Fitting a nanobody to a bacterial nucleotide pyrophosphohydrolase

The binder covers a helical patch and neighbouring loops on a bacterial nucleotide pyrophosphohydrolase, a surface that mixes charged and nonpolar side chains. Nothing here is measured: all structures and effects on binding are computed predictions.

Target: MSLSALSRRARRVRELYAKLEIQRGGRPWSRAELAQGFVGDVGDLMKLLMAKDGRRPAAQLDAKLAHEFGDCLWCLLVLAEASDVDLAKAFNATMDELELRLAPKKRTKKL

Starting nanobody: QVQLQESGGGLVQAGGSLRLSCAASGNISIRSFNGWYRQAPGKEREFVAAIFLSGSTLYADSVKGRFTISRDNAKNTVYLQMNSLKPEDTAVYYCASGYNNYWGQGTQVTVSS

Numbering runs sequentially along each chain, without an antibody scheme, and residues belong to the binder unless marked as the target's. Each trial is compared with the working design, the best so far, which changes only when mutations are carried forward.

Problem 1. Ser54 in CDR2 hydrogen-bonds to target Glu15, while Asn100 in CDR3 has no steady contact. What follows from Ser54 to Phe with Asn100 to Pro?

Solution. The variant ranks far lower, with no reliable pose. Phenylalanine lacks serine's hydroxyl and proline restricts the loop, so either could be responsible.

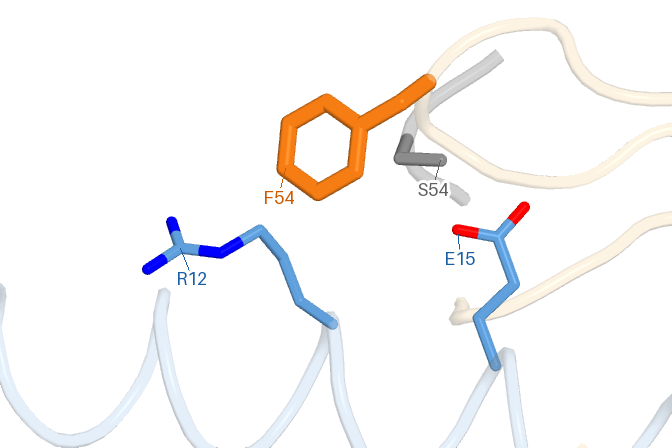
Ser54 to Phe near target Arg12 and Glu15, with the old side chain gray, the new orange and target residues blue. These views use one predicted model apiece and draw its polar contacts as dashes; some don't hold up in repeat predictions, and the text doesn't count them.

Problem 2. In CDR3, Ser97 hydrogen-bonds through its backbone to target Arg27, which Tyr102 only grazes. How do Ser97 to Glu and Tyr102 to Asp fare?

Solution. Predicted binding is essentially unchanged. Glu97 merely brushes the arginine and Asp102 makes no lasting contact, so neither acid finds a salt bridge.

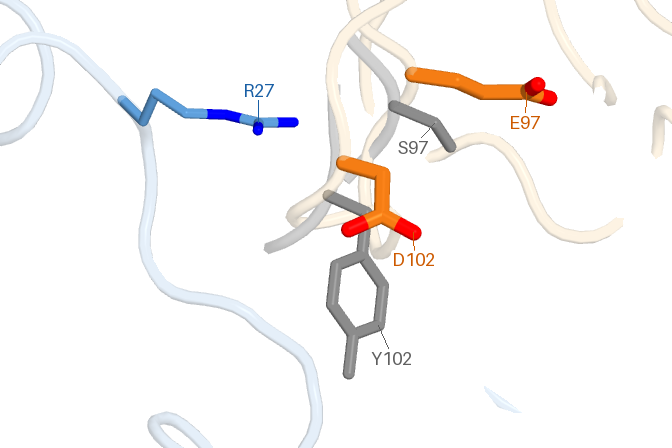
Ser97 to Glu and Tyr102 to Asp, with target Arg27.

Problem 3. Phe52 in CDR2 rests on target Glu15, Ala18 and Lys19; Gly98 in CDR3 skims the target loop around Trp29. What do Phe52 to Leu and Gly98 to Asn do?

Solution. The variant is inferior by the score. The pose shifts and Asn98 hydrogen-bonds to target Asp84, but Leu52 retains only target Glu15. Leucine probably covers this helix less well than a flat ring.

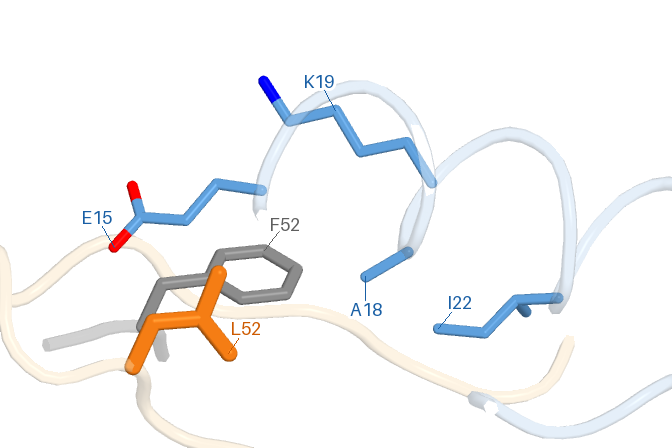
Phe52 to Leu, with target Glu15, Ala18, Lys19 and Ile22.

Problem 4. Arg31 in CDR1 forms a salt bridge with target Asp84, and Asn100 lacks a partner. What happens with Arg31 to Ile and Asn100 to Gly?

Solution. Predicted binding is reduced. Neither new residue engages the target. The lost charge pair is a plausible cause, though glycine may also loosen CDR3.

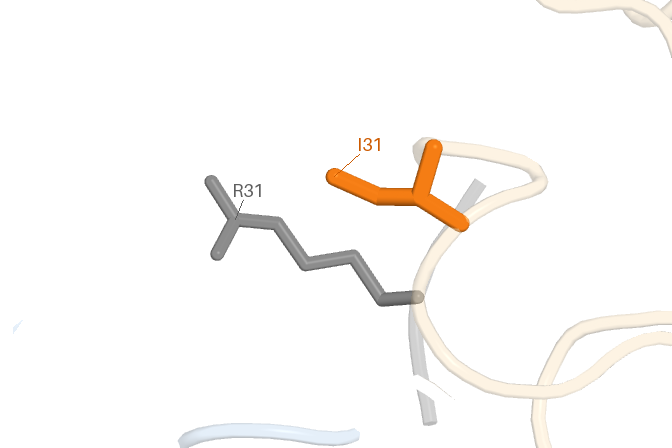
Arg31 to Ile, with the old binder overlaid on the new pose and no target residue close enough to draw.

Problem 5. Leu53 in CDR2 lies against target Arg11 and Glu81, its backbone bonded to target Glu15; Tyr99 in CDR3 touches target Ala82. How do Leu53 to Trp and Tyr99 to Met compare?

Solution. This is a poorer predicted binder. Met99 reaches target Arg14, Leu34 and Ala82, while Trp53 meets target Arg11 and Arg12 but loses the backbone bond. Tryptophan may be too bulky here.

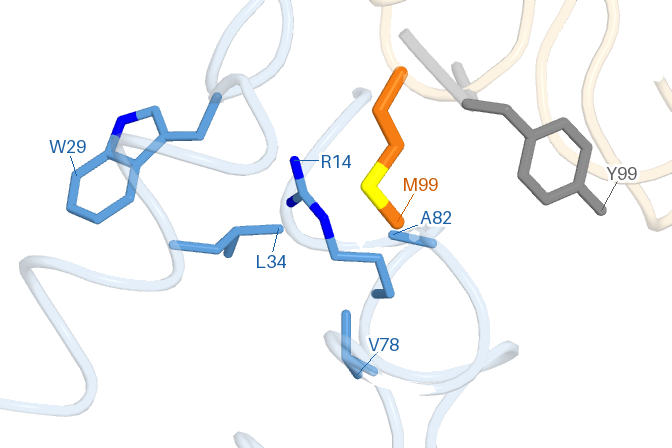
Tyr99 to Met among target Arg14, Trp29, Leu34, Val78 and Ala82, with the old binder overlaid on the new pose.

Problem 6. Phe52 covers target Glu15, Ala18 and Lys19, while Asn101 in CDR3 grazes target Arg27 and Ser30. What comes of Phe52 to Tyr with Asn101 to Asp?

Solution. Predicted binding is sharply reduced, and no dependable pose emerges. The added hydroxyl may not fit against the helix, though this pair alone cannot show that.

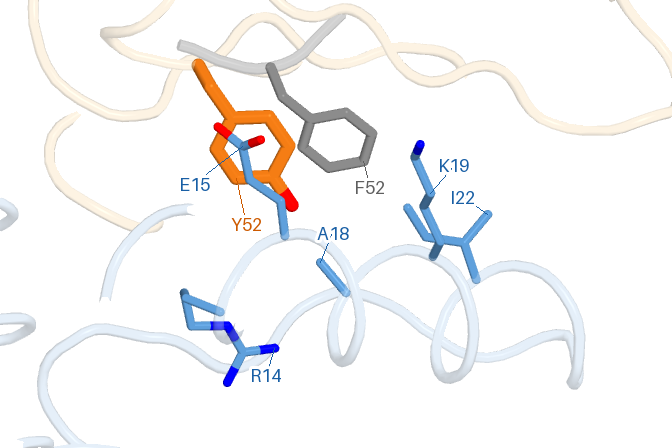
Phe52 to Tyr, with target Arg14, Glu15, Ala18, Lys19 and Ile22.

Problem 7. Ser29 in CDR1 brushes target Asp84, and Ser54 bonds to target Glu15 through backbone and side chain. Where do Ser29 to Thr and Ser54 to Thr rank?

Solution. They rank lower. Thr29 has no steady contact, and Thr54 keeps the side-chain bond but loses the backbone one. Its extra methyl may crowd the glutamate.

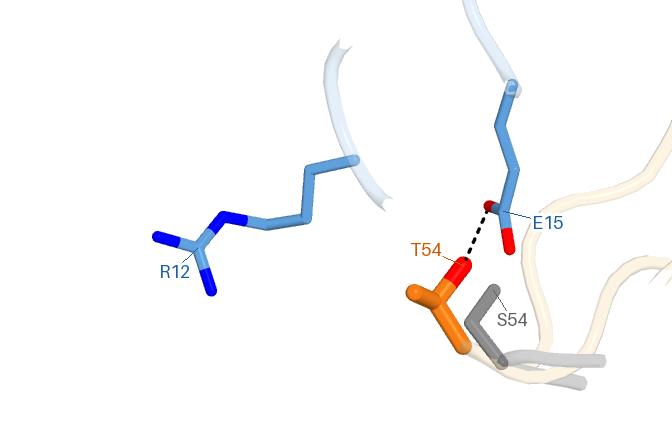
Ser54 to Thr, with target Arg12 and Glu15.

Problem 8. Leu58 in CDR2 sits on target Lys19 and Ile22, and Asn101 skims target Arg27 and Ser30. What about Leu58 to Ile with Asn101 to Asp?

Solution. The score holds about level. Ile58 keeps the same partners and Asp101 forms a salt bridge with target Arg31, perhaps offset by contacts lost around target Gly26 and Arg27. This tolerance of Asp101 points to Tyr52 as the problem in trial 6.

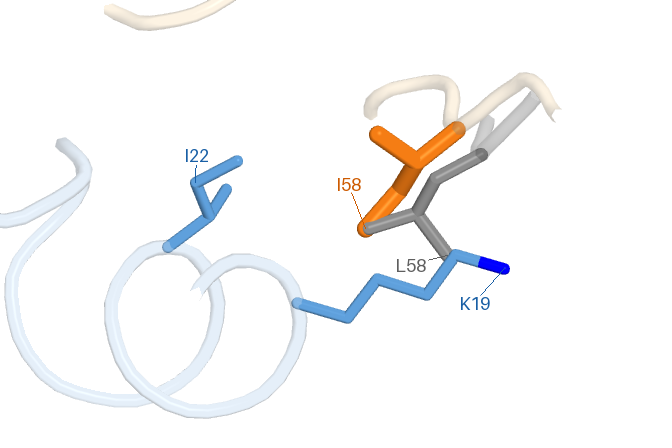
Leu58 to Ile, with target Lys19 and Ile22.

Problem 9. Phe33 in CDR1 presses on target Ile22 and Pro28, while Asn100 holds nothing steadily. How do Phe33 to Tyr and Asn100 to Gly perform?

Solution. The result is inferior by the score. Tyr33 keeps both partners, but the Leu53 backbone bond to target Glu15 disappears. A hydroxyl may suit this nonpolar spot poorly, although Gly100, shared with trial 4, could explain both declines.

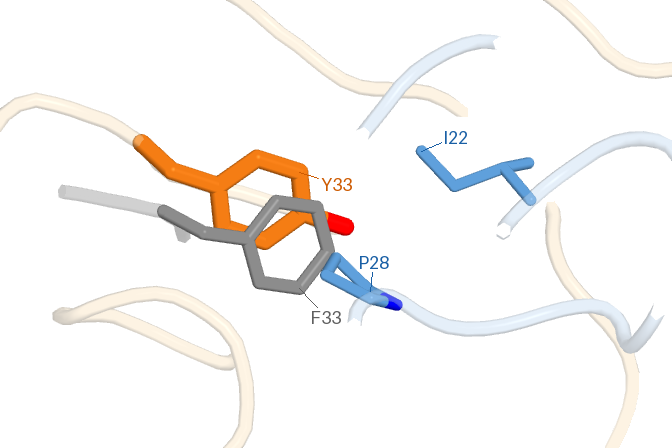
Phe33 to Tyr, with target Ile22 and Pro28.

Problem 10. Ser29 lightly touches target Asp84, as Asn101 does target Arg27 and Ser30. What changes with Ser29 to His and Asn101 to Trp?

Solution. The ranking hardly moves. His29 stays marginal, and Trp101 settles on target Arg27 and Pro28 while Tyr37 and Ser97 release that arginine. One set of contacts seems to replace another.

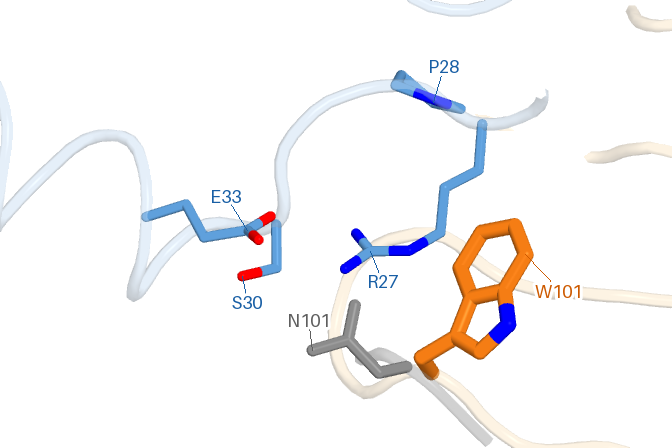
Asn101 to Trp, with target Arg27, Pro28, Ser30 and Glu33.

Problem 11. Ser56 in CDR2 hydrogen-bonds to target Glu15, and Tyr99 leans on target Ala82. What results from Ser56 to His with Tyr99 to Asn?

Solution. The variant is a much poorer predicted binder, with no trustworthy pose. Crowding near the glutamate or loss of the aromatic ring could each account for it.

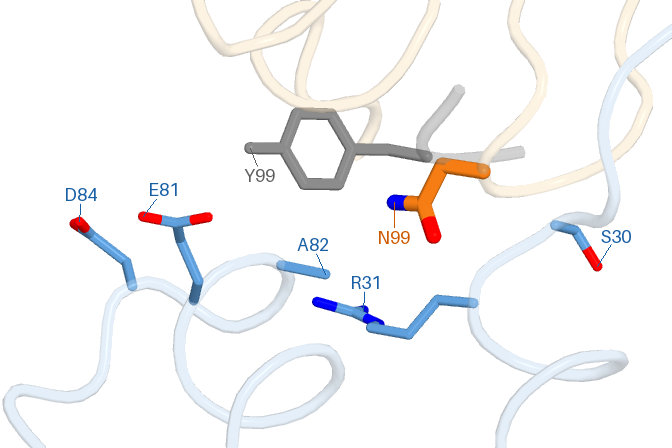
Tyr99 to Asn, with target Ser30, Arg31, Glu81, Ala82 and Asp84.

Problem 12. Leu53 contacts target Arg11, Glu15 and Glu81, while Gly98 skims the loop around target Trp29. How do Leu53 to Tyr and Gly98 to Asn fare?

Solution. Predicted binding is improved, and both mutations are carried forward. Tyr53 lies on target Arg11 and, unlike tryptophan, keeps the backbone bond to target Glu15. Asn98 hydrogen-bonds to the backbone of target Ala82. The pose shifts away from target Arg27, bringing Tyr99 onto target Ala18 and Pro28. This reseating may explain the gain, but Asn98 did not suffice alongside Leu52, and neither mutation is tested alone.

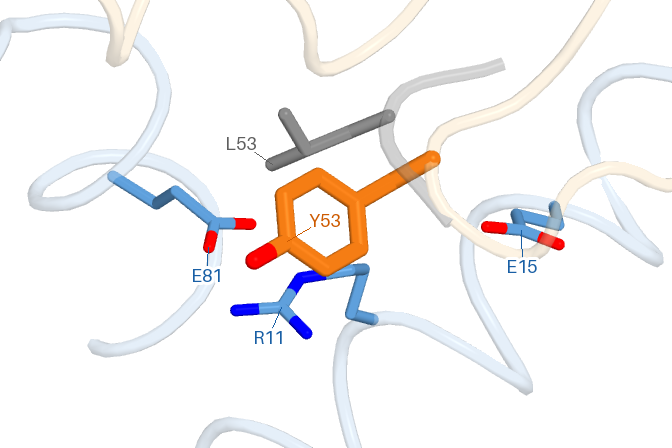
Leu53 to Tyr, with target Arg11, Glu15 and Glu81.

Problem 13. Ser29 now hydrogen-bonds to target Asp84, and Asn101 rests on target Arg31. What do Ser29 to Lys and Asn101 to Asp bring?

Solution. Predicted binding is about the same. Asp101 forms its salt bridge with target Arg31, but Lys29 finds no stable partner, so gain and loss may cancel.

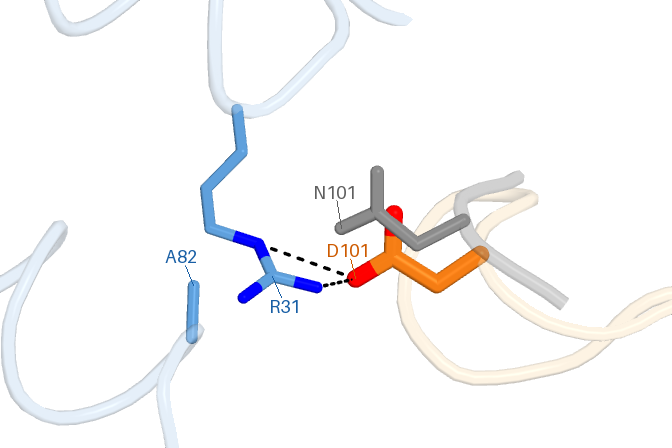
Asn101 to Asp, with target Arg31 and Ala82.

Problem 14. Tyr53 contacts target Arg11 and Glu15, and Tyr99 spans target Arg14, Ala18 and Pro28. What follows from Tyr53 to Glu with Tyr99 to Thr?

Solution. The variant is far inferior by the score. The pose moves, and Glu53 keeps the old contacts but sits near the like-charged target Glu81. Thr99 trades the ring's partners for target Ala82 and a backbone bond with target Arg31. Repulsion and lost packing probably both contribute.

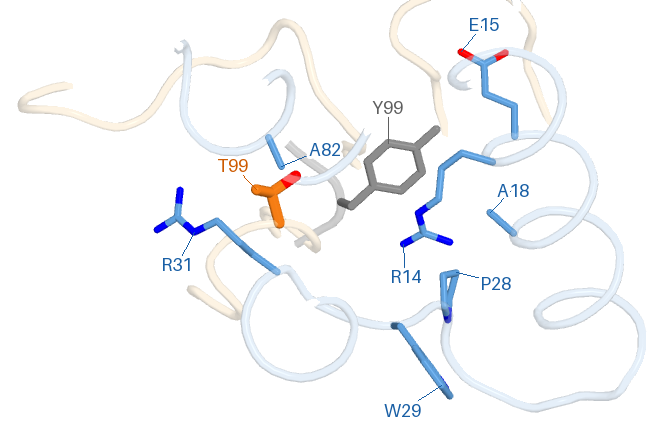
Tyr99 to Thr, with target Arg14, Glu15, Ala18, Pro28, Trp29, Arg31 and Ala82.

Problem 15. Ser32 in CDR1 has no steady contact, and Asn101 rests on target Arg31. Where do Ser32 to Leu and Asn101 to Ala rank?

Solution. They rank far higher, and both join the working design. Leu32 nestles against target Arg11, Glu81 and Ala82, Asn27 gains a hydrogen bond to target Asp84, and Ala101 only grazes its arginine. Leucine filling an unused space is the likelier cause, though it is not isolated.

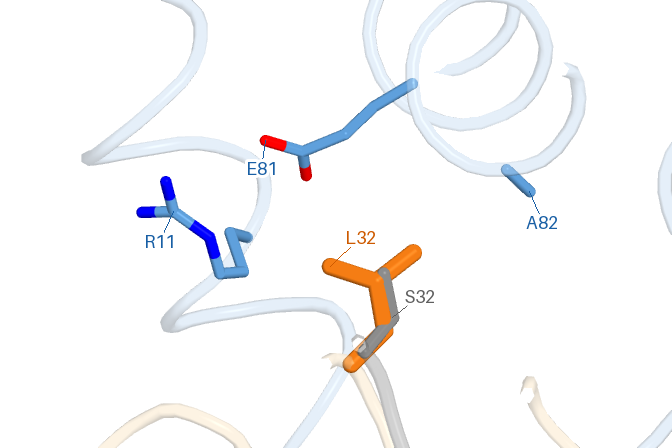
Ser32 to Leu, with target Arg11, Glu81 and Ala82.

Problem 16. Leu32 touches target Arg11, Glu81 and Ala82; Phe52 covers target Glu15, Ala18 and Lys19. What happens with Leu32 to Thr and Phe52 to Pro?

Solution. Predicted binding is greatly reduced. The pose shifts, Thr32 retains only target Glu81, Pro52 only target Glu15, and Asn27 releases target Asp84. Both replacements seem too small for their sites.

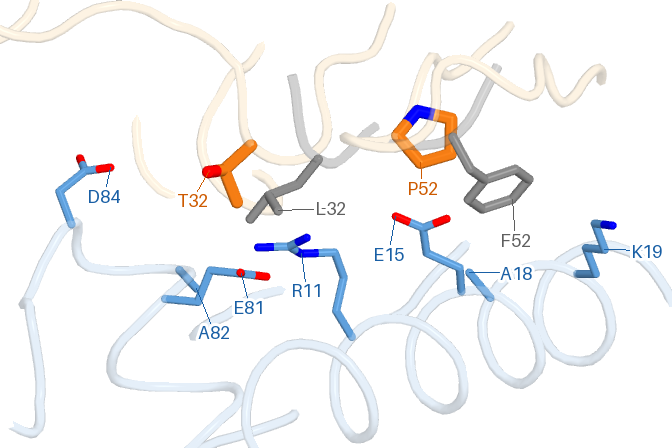
Leu32 to Thr and Phe52 to Pro, with target Arg11, Glu15, Ala18, Lys19, Glu81, Ala82 and Asp84.

The best design comes from trial 15 and carries Ser32 to Leu, Leu53 to Tyr, Gly98 to Asn and Asn101 to Ala. It ranks far above the start, with a confidently predicted interface.

Final nanobody: QVQLQESGGGLVQAGGSLRLSCAASGNISIRLFNGWYRQAPGKEREFVAAIFYSGSTLYADSVKGRFTISRDNAKNTVYLQMNSLKPEDTAVYYCASNYNAYWGQGTQVTVSS

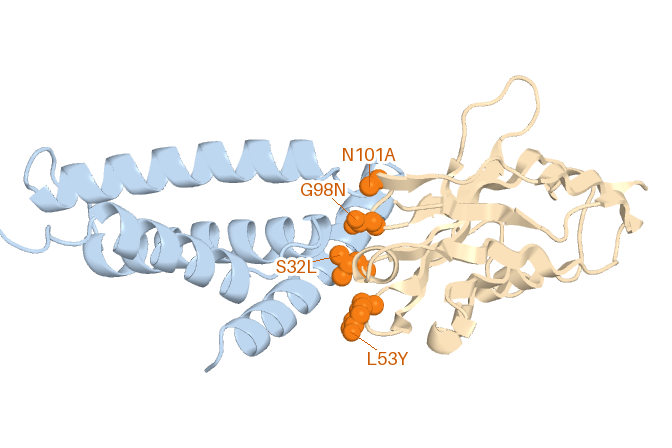
The final complex, with the target pale blue, the binder pale orange and mutated side chains as orange spheres.

Against this target, the predictions favor broad nonpolar contact edged with small hydrogen-bonding residues. Phe52 covers the helix at target Ala18, while Phe33, Phe47 and Leu58 (or isoleucine) gather around target Ile22. Leu32 and Tyr53 meet target Arg11, and Tyr99 spans target Arg14, Ala18 and Pro28. Among polar contacts, Ser54 and the Tyr53 backbone hold target Glu15, Asn27 and Ser29 hold target Asp84, and Asn98 bonds to the backbone of target Ala82.

With the caution that mutations come in pairs, the predictions disfavor replacing Phe52 or Tyr99, enlarging Ser54 or Ser56, shrinking Leu32, and putting tryptophan or an acid at binder position 53. Binder position 101 tolerates varied side chains, and its salt bridge to target Arg31 brings no net predicted gain.